# Mutations in a minibinder against a Clostridium flavin reductase

The target was flavin reductase from Clostridium sp. AM58-1XD.

Target sequence: MSYGVYIVTTMDGDRPVGCTANSVAQVTADPCYITASIHHDNFTNECIQKAGKFAFSILKEDSKPILIGKFGFRSSRDTDKFEGTEYELADGMPVLKDTKGYVVCEVINTMETETHTIFLGKAVEGEVYDSETPAMTYEYYHRVIKGKSPKTAPVSYRE

Starting binder sequence: MLSKEELSKMSLEELVEVAEEMVENGVDDFYYIERVANAAFERAEKEKGEEILNAVFSAFPVSSFISAYGNPELFRRLVLLFLLEAERRQ

All structures and binding outcomes described here were computed, and none was measured.

## p.Ser58Arg

Binder Ser58 hydrogen-bonded through its backbone to target Ser149. The binder bearing p.Ser58Arg was predicted to engage the target about as tightly as the parent sequence, which was retained. Arginine lay against target Pro65 and Ile145, but the hydrogen bond disappeared, as did packing between binder Leu81 and target Tyr157. Gains and losses may have cancelled.

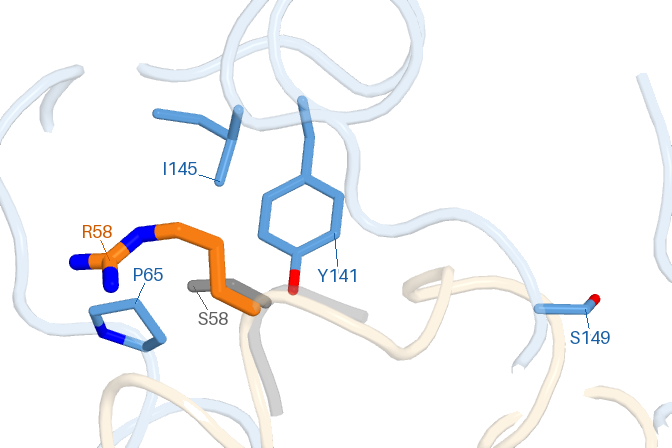
The p.Ser58Arg site with target Pro65, Tyr141, Ile145 and Ser149, showing the old side chain in gray, the new one in orange and target residues in blue. Here and below, any dashes link polar atoms that lie close in one sampled model; the text goes by what most predictions agree on, which may be fewer bonds.

## p.Ala55Val

Binder Ala55, in helix 4, had no lasting contact with the target. In predicted binding, p.Ala55Val roughly matched the parent sequence and was not kept. Valine also stayed clear of the target, so its extra hydrophobic surface probably had nothing to bury against.

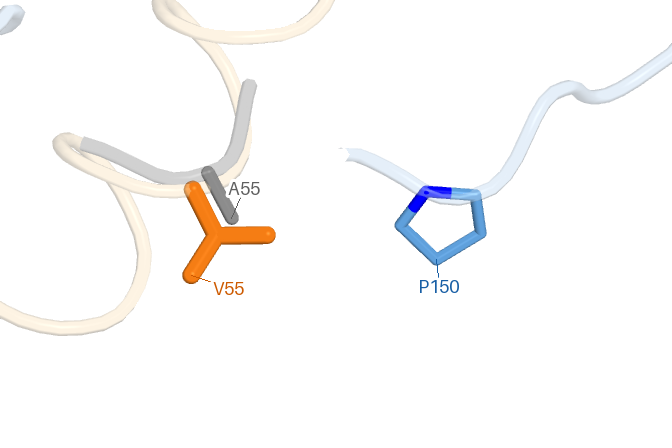
The p.Ala55Val site with target Pro150.

## p.Glu50Lys/p.Ala59Val/p.Phe65Met/p.Leu78Met

Binder Glu50 formed a salt bridge with target Lys64 and touched Ile66, while binder Ala59 met target Ser149, Ala153 and Pro154. Binder Phe65 rested on target Ile68, Gly72 and Phe73, and binder Leu78 on target Phe73 and Tyr157.

This mutant was expected to bind about as avidly as the parent sequence, which stayed in place. In the binder, Lys50 lost the salt bridge and Val59 left the target. Met65 covered target Gly69 and Gly72, and Met78 kept only target Phe73. The lost contacts were apparently dispensable or compensated.

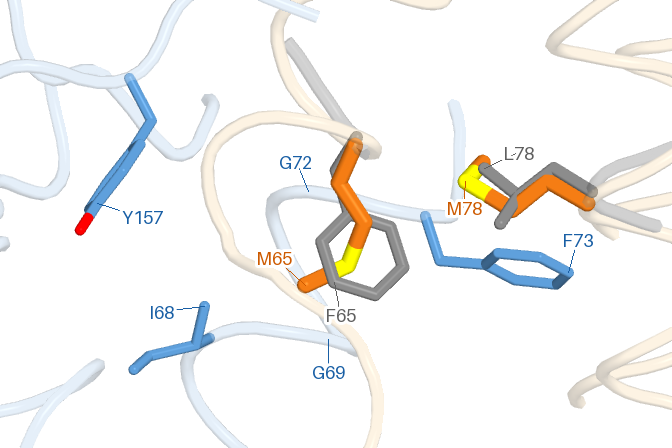
The p.Phe65Met and p.Leu78Met sites with target Ile68, Gly69, Gly72, Phe73 and Tyr157.

## p.Ser63Glu/p.Leu78Met

Binder Ser63, in helix 5, touched and hydrogen-bonded to target Tyr138. Binder Leu78, in helix 6, contacted target Phe73 and Tyr157. Assessed computationally, the double mutant bound more strongly and became the parent sequence.

Glu63 still lay against target Tyr138 and now hydrogen-bonded to His142, whereas Met78 only grazed target Phe73. The longer reach of the carboxylate was a plausible source of the gain, but neither mutation was tested alone.

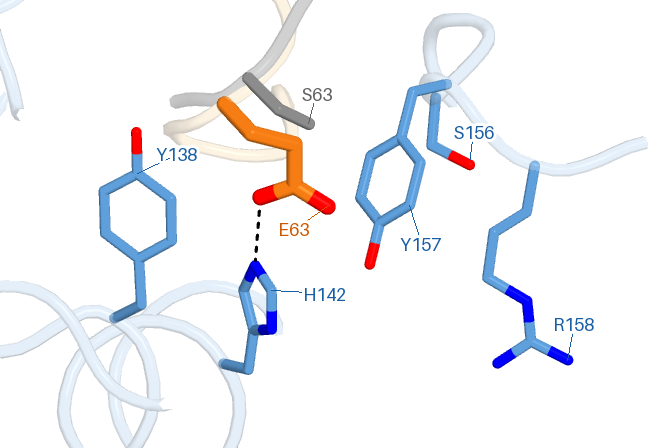
The p.Ser63Glu site with target Tyr138, His142, Ser156, Tyr157 and Arg158.

## p.Arg77Asp

In the new parent sequence, binder Arg77 in helix 6 made no persistent target contact. Following p.Arg77Asp, modelled binding was essentially unchanged, and the mutation was dropped. Aspartate found no partner either, which probably explained why reversing the charge mattered so little.

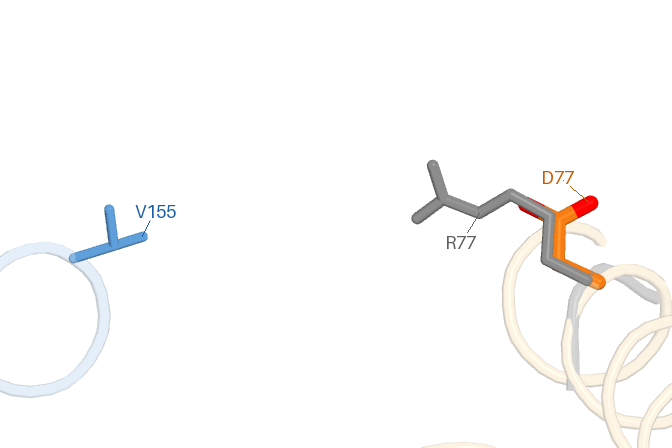
The p.Arg77Asp site with target Val155.

## p.Val62Ile

Binder Val62, in helix 5, nestled among target Val5, Ile68, Tyr138 and Tyr141. The binder bearing p.Val62Ile was predicted to engage the target about as tightly as the parent sequence and was not adopted. Isoleucine touched the same residues, suggesting that this hydrophobic site accepted either branched side chain without rewarding the larger one.

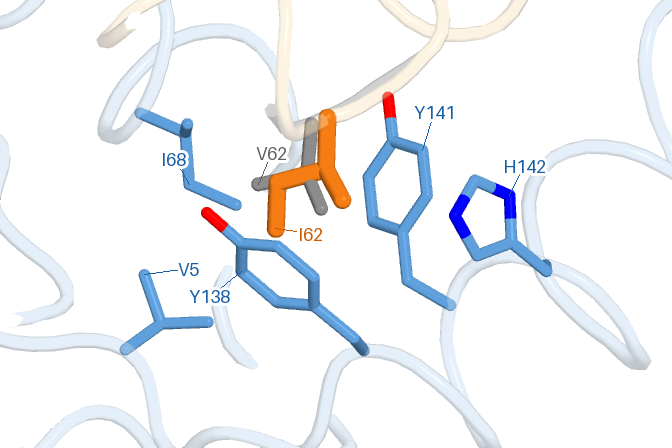
The p.Val62Ile site with target Val5, Ile68, Tyr138, Tyr141 and His142.

## p.Pro61Gly/p.Ile66Asp

Binder Pro61, in the loop before helix 5, touched target Lys146 and Ser156. Binder Ile66 lay on target Ala21 and Asn22. In predicted binding, the pair fell far below the parent sequence and was discarded.

The mutant could not be placed reliably on the target, so no contacts could be assigned. Glycine may have loosened the loop, or the short aspartate, a poor helix former, may have unsettled helix 5.

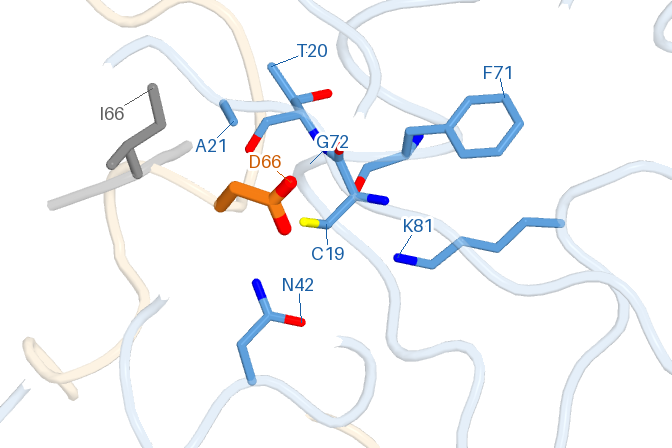
The p.Ile66Asp site, laid onto the earlier design's pose, with target Cys19, Thr20, Ala21, Asn42, Phe71, Gly72 and Lys81.

## p.Val79Phe

Binder Val79, in helix 6, was among the side chains surrounding target Phe73. The p.Val79Phe mutant was expected to bind less avidly than the parent sequence and was set aside. The new ring still met target Phe73, as did binder Phe75 now, but binder Ala37 lost that contact and binder Phe65 lost target Gly72. The added bulk probably disturbed an already filled cluster.

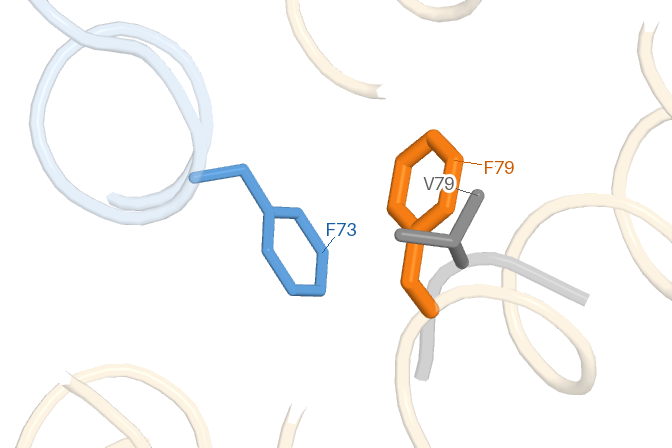
The p.Val79Phe site with target Phe73.

## p.Phe41Tyr/p.Asn54Asp

Binder Phe41, in helix 3, spanned target Ile66, Lys70, Phe73 and Arg74. Binder Asn54, in helix 4, touched target Ile66 and hydrogen-bonded to its backbone. The double mutant was computed to bind more strongly and replaced the parent sequence.

Tyr41 kept the ring's contacts except target Ile66. Asp54 preserved the hydrogen bond and also reached target Lys64, while the backbone of binder Ala59 gained a bond to target Lys146. An acid and a more polar ring may have suited this basic neighbourhood, though their contributions were not separated.

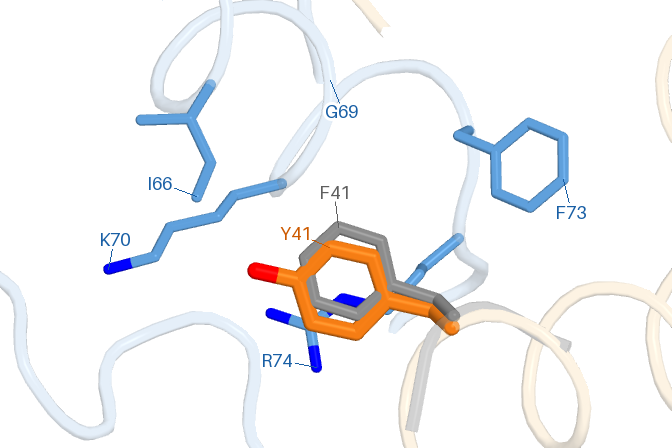
The p.Phe41Tyr site with target Ile66, Gly69, Lys70, Phe73 and Arg74.

## p.Ile66Glu

Binder Ile66 offered only a hydrocarbon surface to target Ala21 and Asn22. Following p.Ile66Glu, the binder was predicted to bind more tightly, and the mutation was carried forward.

Glutamate retained both contacts and added a hydrogen bond to the backbone of target Asn22. Its methylene groups probably preserved packing while its carboxylate reached a polar partner. Negative charge at this position was therefore unlikely, by itself, to explain the earlier aspartate mutant's result.

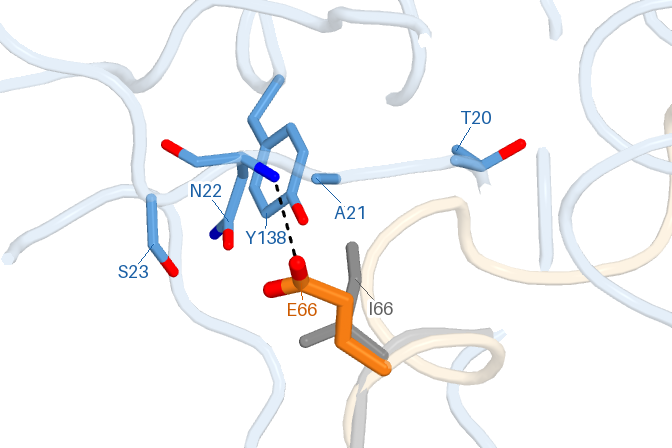
The p.Ile66Glu site with target Thr20, Ala21, Asn22, Ser23 and Tyr138.

## p.Ser64Arg/p.Glu66Tyr

Binder Ser64, in helix 5, had no stable target contact, while binder Glu66 touched target Ala21 and bonded to the Asn22 backbone. The binder bearing both mutations was predicted to engage the target far less tightly than the parent sequence and was rejected.

Arg64 found no partner. Tyr66 spread over target Thr20, Ala21, Asn22 and Tyr138, hydrogen-bonding to Tyr138 instead of Asn22. This wider footprint did not explain the decline, which might have reflected the ring's bulk or the more positive charge of helix 5.

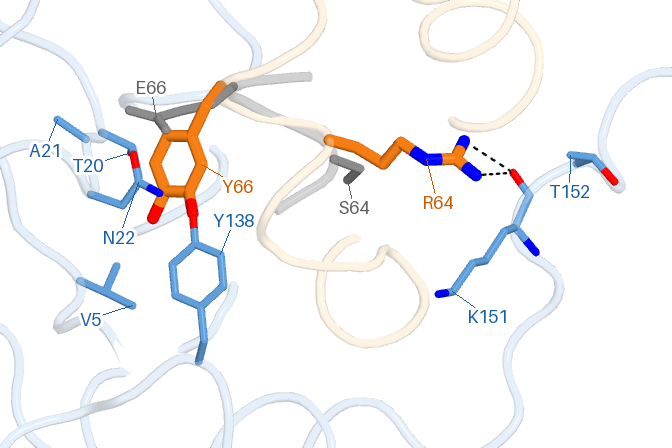
The p.Glu66Tyr and p.Ser64Arg sites with target Val5, Thr20, Ala21, Asn22, Tyr138, Lys151 and Thr152.

## p.Phe57Asn/p.Phe65Ser

Binder Phe57 covered target Pro65, Ile66, Gly69 and Phe73, and its backbone bonded to Tyr141. Binder Phe65 covered target Ile68, Gly69, Gly72 and Phe73. In predicted binding, this mutant greatly underperformed the parent sequence and was not kept.

No dependable bound arrangement emerged. Glycines leave flat patches on a helix that aromatic rings can cover, and replacing both rings with small polar groups probably removed much of the interface's hydrophobic centre.

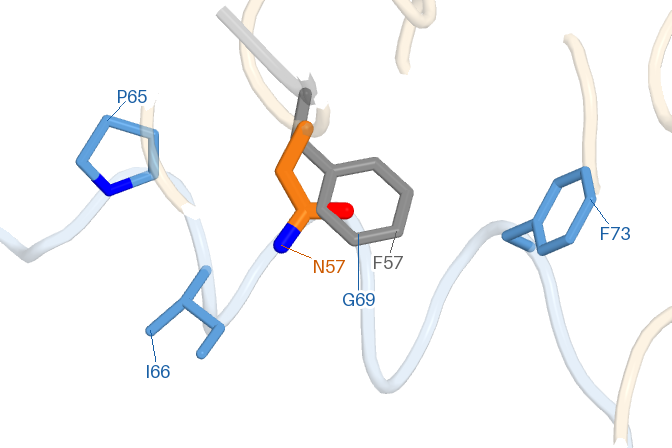
The p.Phe57Asn site with target Pro65, Ile66, Gly69 and Phe73.

## p.Phe57Trp/p.Ala59Lys/p.Phe60Gln/p.Tyr69Lys

Binder Phe57 lay on the target helix around Gly69, and the backbones of binder Ala59 and Phe60 bonded to target Lys148 and Tyr141, respectively. Binder Tyr69, in a loop, touched target His39, Asp41 and Asn42, hydrogen-bonding to the last. The mutant was expected to bind far less avidly, so the parent sequence stood.

Trp57 and Gln60 preserved their predecessors' contacts. Lys59 merely brushed target Tyr141, Lys146 and Ser149, and Lys69 held only target His39. Binder Glu66 also lost its hydrogen bond. Weaker peripheral contacts and added positive charge may have contributed, but no single mutation could be blamed.

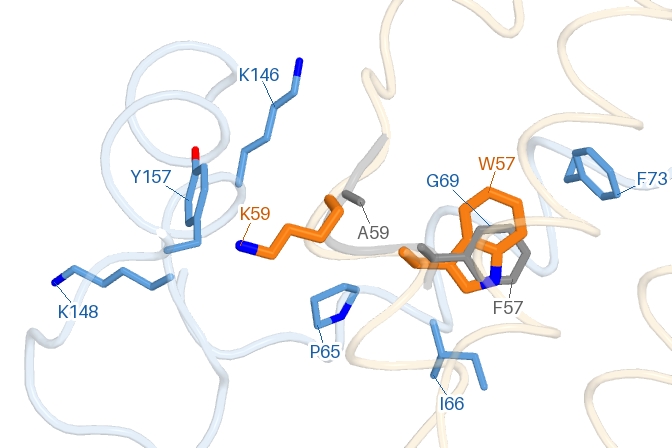
The p.Phe57Trp and p.Ala59Lys sites with target Pro65, Ile66, Gly69, Phe73, Lys146, Lys148 and Tyr157.

## p.Ala37Arg

Binder Ala37, in helix 3, set its methyl group against target Phe73. The p.Ala37Arg mutant was computed to bind much less strongly than the parent sequence and was discarded.

Arginine touched target Phe73 and Arg74 and hydrogen-bonded to the Phe73 backbone. However, binder Val79 lost target Phe73, and binder Glu42 lost its bond to target Thr79. A long cation probably fitted poorly in this tight space beside another arginine.

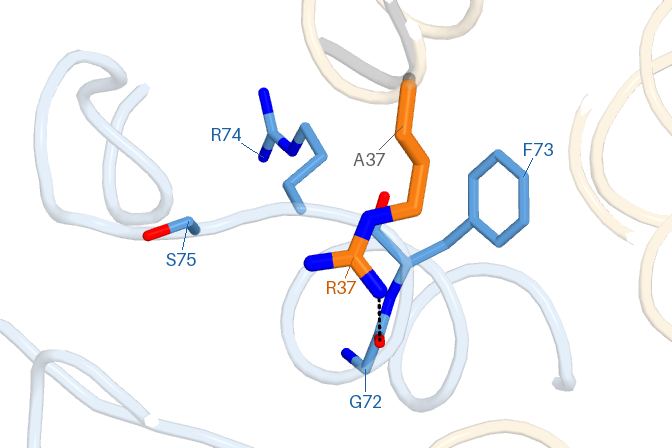
The p.Ala37Arg site with target Gly72, Phe73, Arg74 and Ser75.

## p.Phe30Tyr/p.Tyr31Arg/p.Ser64Asp/p.Ala68Leu

In helix 3, binder Phe30 touched target Asp41 and binder Tyr31 touched target Arg77. Binder Ser64 and Ala68, in helix 5, lacked lasting target contacts. Following these mutations, the binder was predicted to bind more tightly, and all were retained.

Tyr30 stayed on target Asp41, and Arg31 lay against target Arg77 despite their like charges. Asp64 had no partner, and Leu68 skimmed target Gly72 and Phe73. Binder Met78 settled onto target Phe73, but binder Glu66 and Tyr69 lost their hydrogen bonds. Fuller packing around target Phe73 may have helped, although the contacts did not clearly explain the gain.

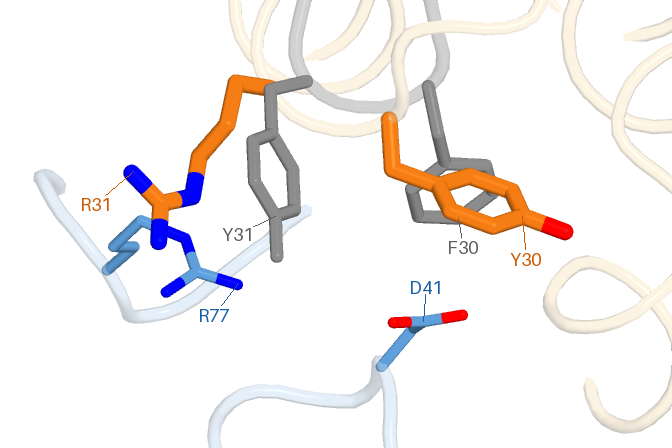
The p.Tyr31Arg and p.Phe30Tyr sites with target Asp41 and Arg77.

## The resulting design

That mutant was the best overall, with a confidently modelled interface and far better predicted binding than the starting binder. It carried p.Phe30Tyr/p.Tyr31Arg/p.Phe41Tyr/p.Asn54Asp/p.Ser63Glu/p.Ser64Asp/p.Ile66Glu/p.Ala68Leu/p.Leu78Met.

Final binder sequence: MLSKEELSKMSLEELVEVAEEMVENGVDDYRYIERVANAAYERAEKEKGEEILDAVFSAFPVEDFESLYGNPELFRRMVLLFLLEAERRQ

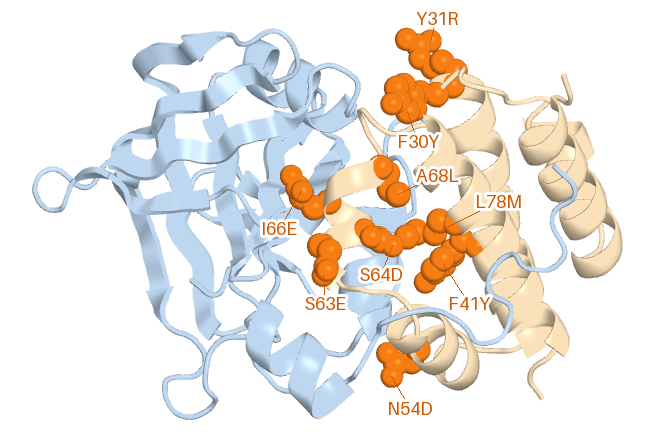
The whole final complex, with the target in pale blue, the binder in pale orange and side chains that differ from the start as orange spheres.

## What the target wanted from a binder

The predictions favored close hydrophobic cover of the target helix from Pro65 to Phe73. Binder aromatics at 41, 57 and 65 supplied it, although methionine at 65 was tolerated in one combination. Binder Ala37, Met78, Val79 and Phe82 completed the enclosure of target Phe73, while valine or isoleucine at binder position 62 suited the site beside target Tyr138 and Tyr141.

At the rim, the predictions favored acidic binder residues: Glu66 beside target Asn22 and, within combined mutations, Glu63 at target His142 and Asp54 near target Lys64. Binder Tyr69 on target His39, Asp41 and Asn42 persisted in every improved design.

They disfavored arginine at binder position 37, phenylalanine at 79, and small polar residues at 57 and 65 together. The combinations containing binder Gly61 with Asp66, Arg64 with Tyr66, or lysines at 59 and 69 also fared badly. New contacts did not ensure better predicted binding, particularly when they disturbed the packing around target Phe73.